# Fitting a Helical Minibinder to the von Hippel-Lindau Protein

A hydrophobic surface bordered by charged residues poses a double problem: a binder must cover the nonpolar side chains closely while compensating any polar groups it removes from water. The site considered here, on the von Hippel-Lindau disease tumor suppressor, was such a surface, and its partner was a 90-residue minibinder.

Target sequence: MPRKAGSVEEAEAGAEEVGAEEVGPEESGGEESGAEESGPEESDPEEPGAAAEMEAGQPRPVLRSVNSCEPSQVIFCNRSPRVVLPVWLNFDGEPQPYPTLPPGTGRRIHSYRGHLWLFRDAGTYDGLLVNQTELFVPSLNVDGQPIFANITLPVYTLKERCLQVVRSLVKPENYRRLDIVRSLYEDLEDHPNVRKDLERLAQEHIENQRMEGETEDFN

Starting binder: GEEEEADAAVRRQFGGLSLAKVKLLKVLLKIAHENDRPVTPREQLRYPLKAIAKNPSIKMSKETFLAAFGGPLDLTEEDYAEVDEFFANQ

A model of the two together, with the target as the first chain:
Amino acid sequence: MPRKAGSVEEAEAGAEEVGAEEVGPEESGGEESGAEESGPEESDPEEPGAAAEMEAGQPRPVLRSVNSCEPSQVIFCNRSPRVVLPVWLNFDGEPQPYPTLPPGTGRRIHSYRGHLWLFRDAGTYDGLLVNQTELFVPSLNVDGQPIFANITLPVYTLKERCLQVVRSLVKPENYRRLDIVRSLYEDLEDHPNVRKDLERLAQEHIENQRMEGETEDFN
Amino acid sequence: GEEEEADAAVRRQFGGLSLAKVKLLKVLLKIAHENDRPVTPREQLRYPLKAIAKNPSIKMSKETFLAAFGGPLDLTEEDYAEVDEFFANQ
Repeated sequence: MPRKAGSVEEAEAGAEEVGAEEVGPEESGGEESGAEESGPEESDPEEPGAAAEMEAGQPRPVLRSVNSCEPSQVIFCNRSPRVVLPVWLNFDGEPQPYPTLPPGTGRRIHSYRGHLWLFRDAGTYDGLLVNQTELFVPSLNVDGQPIFANITLPVYTLKERCLQVVRSLVKPENYRRLDIVRSLYEDLEDHPNVRKDLERLAQEHIENQRMEGETEDFN
Repeated sequence: GEEEEADAAVRRQFGGLSLAKVKLLKVLLKIAHENDRPVTPREQLRYPLKAIAKNPSIKMSKETFLAAFGGPLDLTEEDYAEVDEFFANQ
């Protein structure tokens, strides 16, 4: 299964973005590749729906996009010093990367109500906030106004921040050469990971629903 | 001298990373091991600078510090002024 058997430009899904300009806060200096963007609408037509194979009794992941088919215009605003990797959780809960955003830039995205997004540092996968939380769900556009997804740095713990700095300067094969205790070595190797975080977030979602005493989510 | 030989050995071991940088990173790892609390952007700059101030064996110029750590520390323009002030008072 050759993923990108031919190192093609297609791996640059970024070129399929709507050529959004006029980034959210109008810091418009940062243009995205602007090329016509047919992109995000891929979640549109024939979403495979619950692929028949899943009928074998497998429950669908709690964290996934809902296929509403209701368009929602969104502006991703990177208000962080990092290169941001947007990640769309598809209808089966699988993370799909989208074109990155340089620091200080914005991008218009054609998404849908009930879709689920999260955001990472593109090089390290460090977690980022969107509208001061970890998950973003486009809502109805009111008066034709796009929904803003403001992406910022979280307040990391001092431990995690120090680990981030070390990881940025020391290659993983050299962690052992730092002559450090085993627990620190394990911490360095336990780098940020989208699937690991999705497991935590899903558990938190389940616990929150149980504490509210309601059987269904609120959307 | 002996320090130059140690620096050369470390650079070979870590793919060019100098002894001074490795010493600072080891202090940061010790801090990480002992602390698990939120940190403000200003605090994250202060801990590396404090480590330099408290460890004379870490011989690092302002230029070397900024080149290696400016990006990893997510420094802003205001932070650069604080770095300038720190090294001017060393």

Nothing was measured in a laboratory; every structure and every outcome came from a computer prediction.

In the starting model, binder helix 2 lay across the target's Leu158, Cys162, Val166 and Leu184. Helix 1 reached target Arg177, while helices 3 and 4 approached target Arg161. Each mutant was made from, and compared with, the working design, meaning the best sequence up to that point. All mutations were in the binder.

## The Arg177 edge and the Leu158 patch

When Gln13Glu was introduced, the predicted complex was far weaker. Gln13 had rested against target Arg177 and hydrogen-bonded to it through the binder's backbone. A glutamate might have been expected to pair with that arginine, but the mutant could not be placed reliably on the target, leaving no contacts to explain the loss. Gln13 was retained.

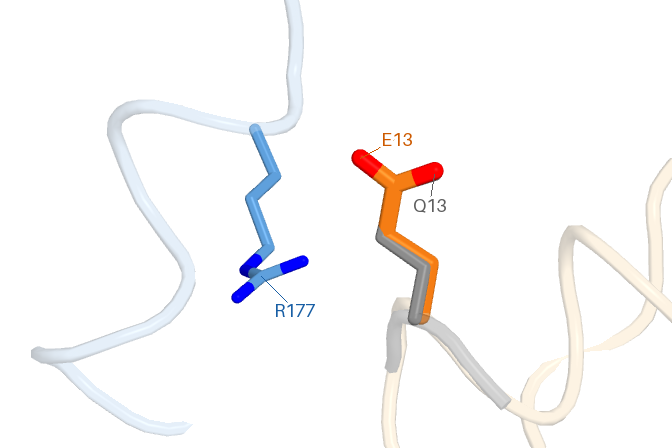
Gln13Glu beside target Arg177, with the old side chain in gray, the new one in orange and the target residue in blue. Dashes in these pictures mark polar contacts in a single prediction; only those that persist from model to model count as bonds in the text.

For Leu17Phe + Tyr47Phe, the computed comparison with the working design came out worse. In the loop after helix 1, Leu17 had only grazed target Leu169 and Val170, whereas Phe17 settled against Leu169. On helix 3, Phe47 lacked the tyrosine hydroxyl but still met target Leu158. These contacts did not explain the decline, and both mutations were dropped.

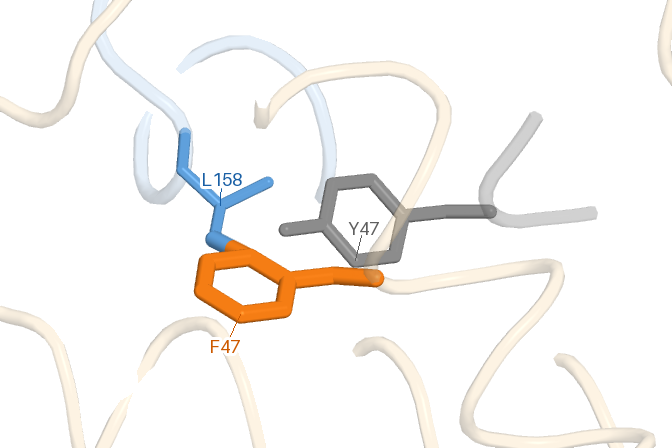
Tyr47Phe beside target Leu158.

In the Tyr47Ile mutant, the modelled interaction was greatly strengthened. Both side chains lay against target Leu158, but with isoleucine the binder shifted. Its Leu25 reached target Val170, its Leu28 reached Val166, and its Asp36 formed a salt bridge with Lys159, at the cost of hydrogen bonds to target Leu158 and Arg161. The compact, branched side chain may have let helix 2 seat more favorably. This mutant became the working design.

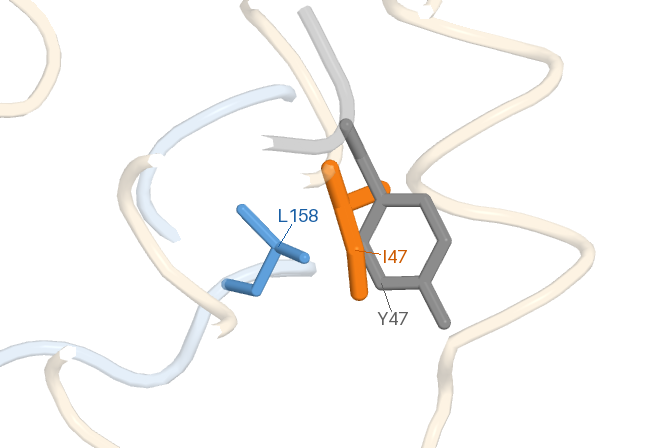
Tyr47Ile beside target Leu158, with the earlier binder superimposed on the new pose.

## The central hydrophobic surface

Here Phe69Ile lowered predicted binding sharply. The ring on helix 4 had spanned target Leu158, Arg161 and Cys162. Isoleucine instead touched Val165 and made a backbone hydrogen bond to Arg161, and the binder moved, separating its Leu25 from target Val170. The smaller side chain probably could not fill the ring's space, and Phe69 was kept.

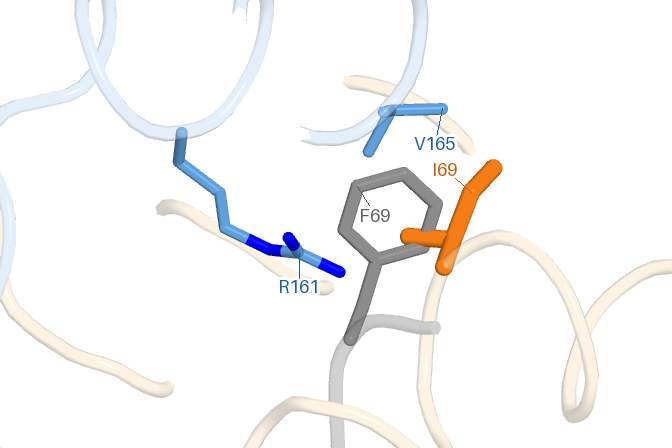
Phe69Ile with target Arg161 and Val165.

By the model's reckoning, Leu29Trp + His33Tyr was a much weaker binder than the working design. On helix 2, Leu29 had nestled among target Val166, Ile180 and Leu188. Tryptophan exchanged Leu188 for Leu178 and Leu184, while Tyr33 added target Val181 to the histidine's contact with Leu184. Wider contact need not mean closer fit, and the larger rings may have crowded the helix. Neither could be blamed separately, and neither was kept.

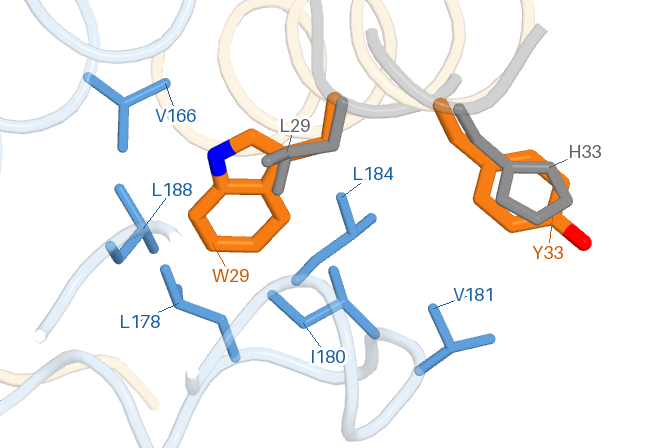
Leu29Trp + His33Tyr among target Val166, Leu178, Ile180, Val181, Leu184 and Leu188.

Where Ile31Leu + Phe69Ile was made, predicted affinity fell steeply. Ile31 on helix 2 had pressed against target Leu158 and Cys162, but leucine merely brushed Cys162. Ile69 again lay on target Val165, and the shifted binder lost its salt bridge to Lys159. Because Phe69Ile had been very damaging alone, this discarded pair revealed little about Leu31.

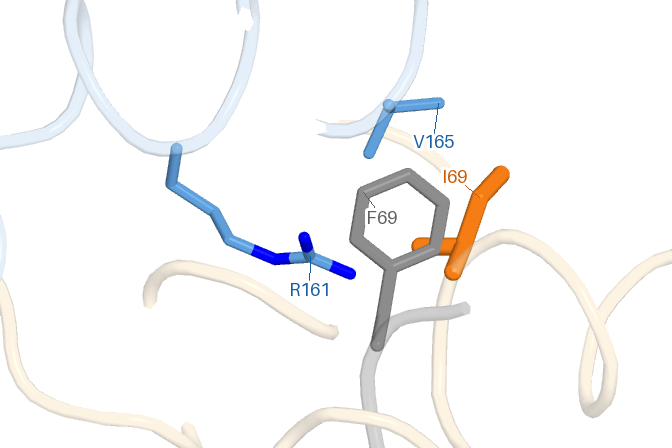
The Phe69Ile mutation of the pair, with target Arg161 and Val165.

When Leu29Tyr + Ala32Trp was introduced, the modelled complex was much weaker. Tyr29 gave up the leucine's hydrophobic cluster and met only target Leu184. A turn further along helix 2, Ala32 had touched target Lys159, whereas tryptophan also spread over Cys162, Leu163, Leu184 and Asp187. Excess bulk on this face was again a plausible cause, and the pair was rejected.

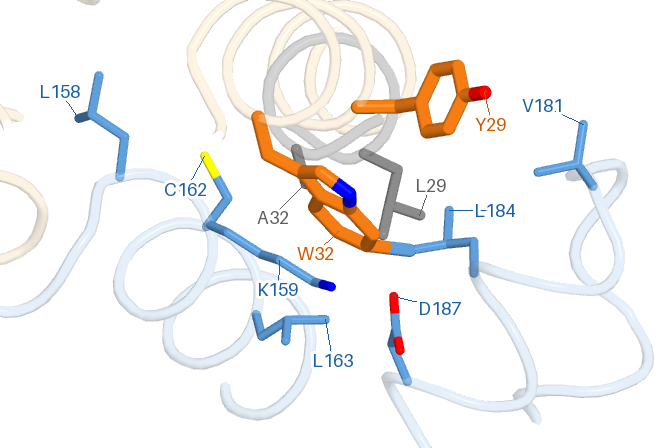
Leu29Tyr + Ala32Trp amid target residues including Lys159, Cys162, Leu163, Leu184 and Asp187.

Set against the working design, Ala32Phe + Phe69Trp was predicted to be far worse. It enlarged both the methyl group facing target Lys159 and the ring facing Leu158, Arg161 and Cys162. No dependable bound arrangement emerged, so overpacking remained a conjecture, and the working design stood.

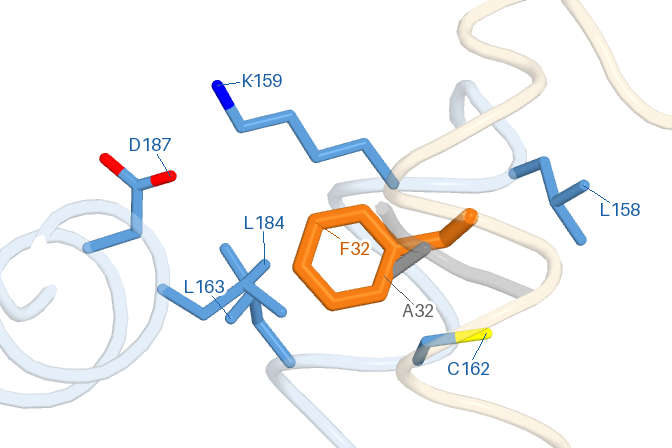
Ala32Phe with target Leu158, Lys159, Cys162, Leu163, Leu184 and Asp187.

In the Leu29Ile + Ile47Leu mutant, the computed interaction was greatly weakened. Residue 29 kept target Val166 and Ile180 but traded Leu188 for Leu184, and residue 47 stayed on target Leu158. Such modest changes hardly explained the loss. Since leucine and isoleucine are isomers, the result suggested that branching mattered at one or both positions. Neither swap was kept.

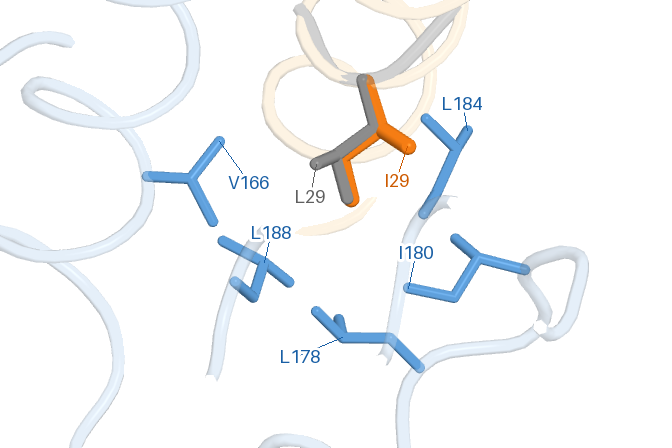
Leu29Ile among target Val166, Leu178, Ile180, Leu184 and Leu188.

## The arginine rim and the flank of helix 2

Here Ala67Glu kept predicted binding about steady. Ala67 on helix 4 had hydrogen-bonded through its backbone to target Arg161. Glutamate only skimmed that arginine and formed no salt bridge, so the added charge brought no evident benefit. Alanine stayed.

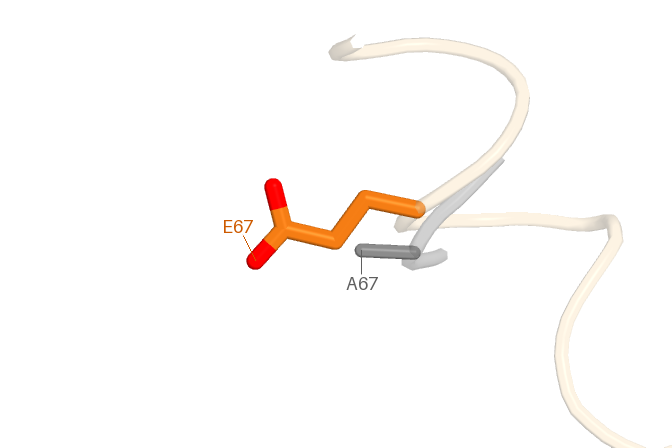
Ala67Glu, with no target residue near enough to be drawn.

By the model's reckoning, Gln13Tyr was about as good a binder as the working design. Tyrosine preserved the backbone hydrogen bond to target Arg177 and also leaned against that residue, while binder Phe69 lost touch with target Arg161. A bond made by the main chain could survive a change of side chain, which may explain the tolerance, although glutamate had shown its limits. The mutation was not adopted.

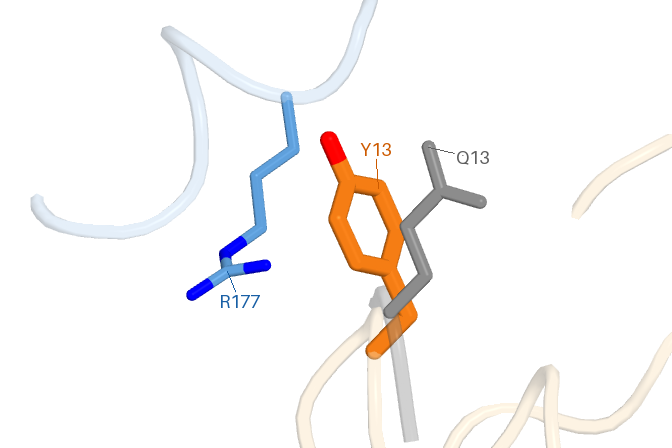
Gln13Tyr beside target Arg177.

Where Ile31Ala was made, expected affinity dropped. Isoleucine had covered target Leu158 and Cys162, but alanine made no lasting contact with the target. Neighboring binder Ala32 picked up Cys162, yet this and other adjustments apparently did not replace the lost nonpolar surface. Ile31 remained.

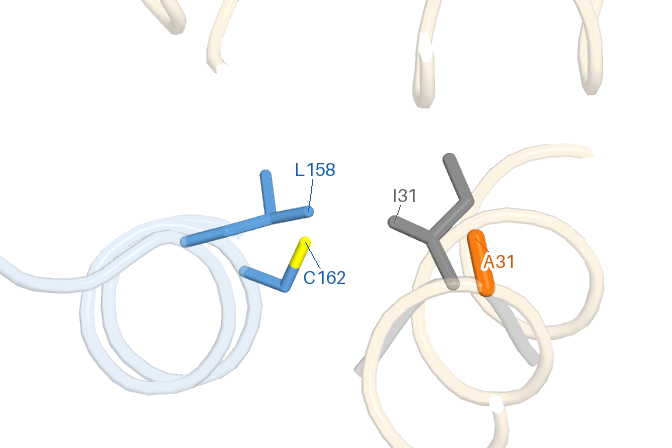
Ile31Ala with target Leu158 and Cys162.

When Ala67Gln was introduced, the predicted complex was essentially no different in strength. The backbone hydrogen bond to target Arg161 disappeared, and glutamine found no consistent partner. Together with Ala67Glu, this suggested that the position contributed little. The working design was unchanged.

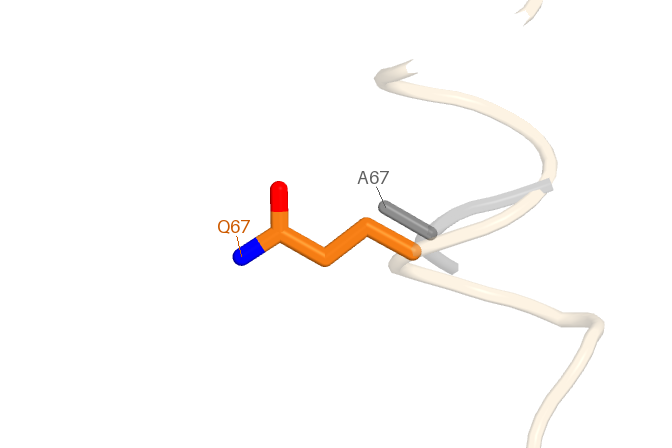
Ala67Gln, with no target residue within drawing distance.

## The loop at Lys159 and the periphery

For Lys21Val + Asp36Asn, the computed comparison came out better. Lys21 on helix 2 had made no persistent contact, and valine just reached target Leu169. In the loop, Asn36 replaced the salt bridge to target Lys159 with hydrogen bonds to Thr157 and the backbone of Leu158 and Lys159. The binder also shifted, bringing its Phe14 onto target Val170 and Asn174 and its Leu17 onto Leu169. Either mutation could have been responsible, and both entered the working design.

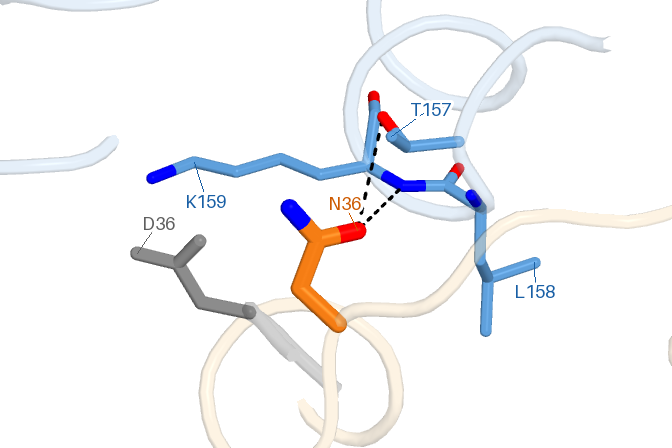
Asp36Asn with target Thr157, Leu158 and Lys159.

In the Gly71Leu mutant, the modelled interaction was preserved. Glycine and leucine alike made only glancing contact with target Arg161 from helix 4. The added side chain apparently found nothing useful to bury, and it was not carried forward.

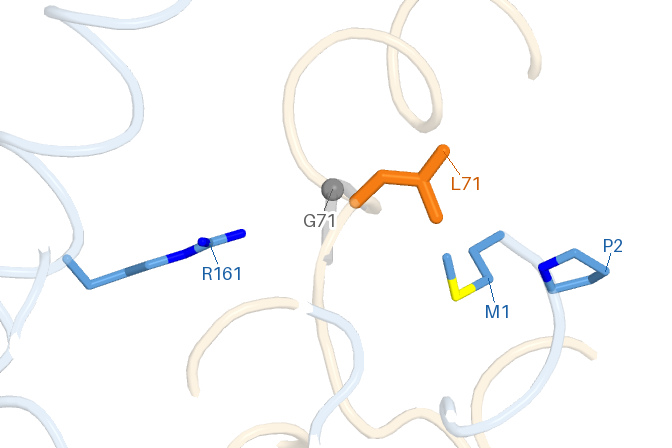
Gly71Leu with target Met1, Pro2 and Arg161.

Here Lys26Gln + Asn36Asp raised predicted binding. Lys26 on helix 2 had touched target Leu178 and bonded to its backbone. Glutamine lay along Leu178, Asp179 and Ile180 and bonded to the backbone of Asp179. The restored Asp36 lost the bond to target Thr157 but kept those to the backbone of Leu158 and Lys159, a fitting role for a carboxylate, which readily accepts hydrogen bonds from backbone amides. The two contributions could not be separated, and both mutations were kept.

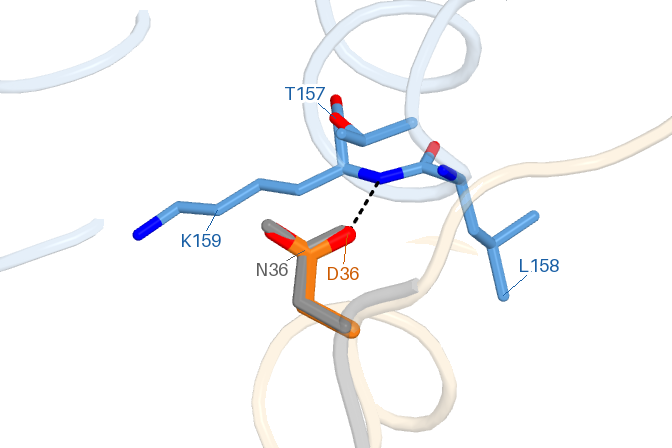
Asn36Asp with target Thr157, Leu158 and Lys159.

## The interface as a whole

This last mutant was the best overall, with a confidently modelled interface and far stronger predicted binding than the start. With residue 36 back to aspartate, its net change was Lys21Val + Lys26Gln + Tyr47Ile.

Final binder: GEEEEADAAVRRQFGGLSLAVVKLLQVLLKIAHENDRPVTPREQLRIPLKAIAKNPSIKMSKETFLAAFGGPLDLTEEDYAEVDEFFANQ

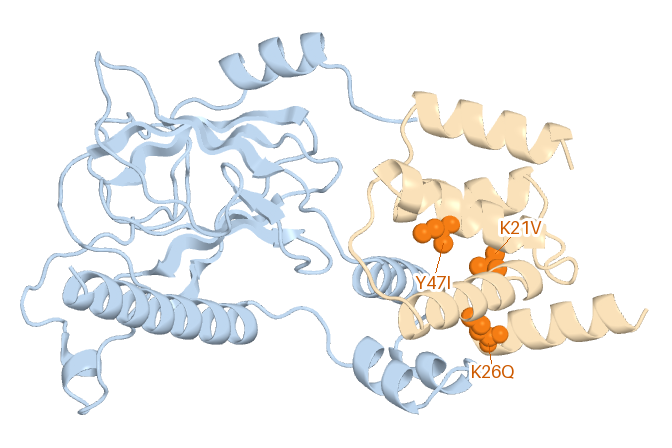
The whole final complex, with the target in pale blue, the binder in pale orange and side chains differing from the start as orange spheres.

The predictions favored a closely fitted hydrophobic center. Binder Ile47 on target Leu158 gave the clearest single gain. On helix 2, Leu25 and Leu29 covered target Val166, a small Ala32 sat against Lys159 and Cys162, and His33 met Leu184. Isoleucine was preferred to alanine at binder position 31, although it was not among the final contacts. The binder's aromatic rings lay to either side, with Phe14 by target Val170 and Leu178, and Phe69, strongly preferred to isoleucine, ending on Val165 and Leu169.

Around this center, the favored design used polar side chains, Gln26 and Asp36, to bond to the target's backbone. Binder Arg37 and Val39 added bonds between main chains, Gln44 engaged target Arg161, and Asp74 paired with target Arg82 and Arg161. Binder positions 67 and 71 tolerated the substitutions tried, and position 13 accepted tyrosine. The predictions argued against glutamate at 13, against shrinking residues 31 or 69, and, on the evidence of paired mutations only, against large aromatics at 29 and 32 or exchanging the isomers at 29 and 47.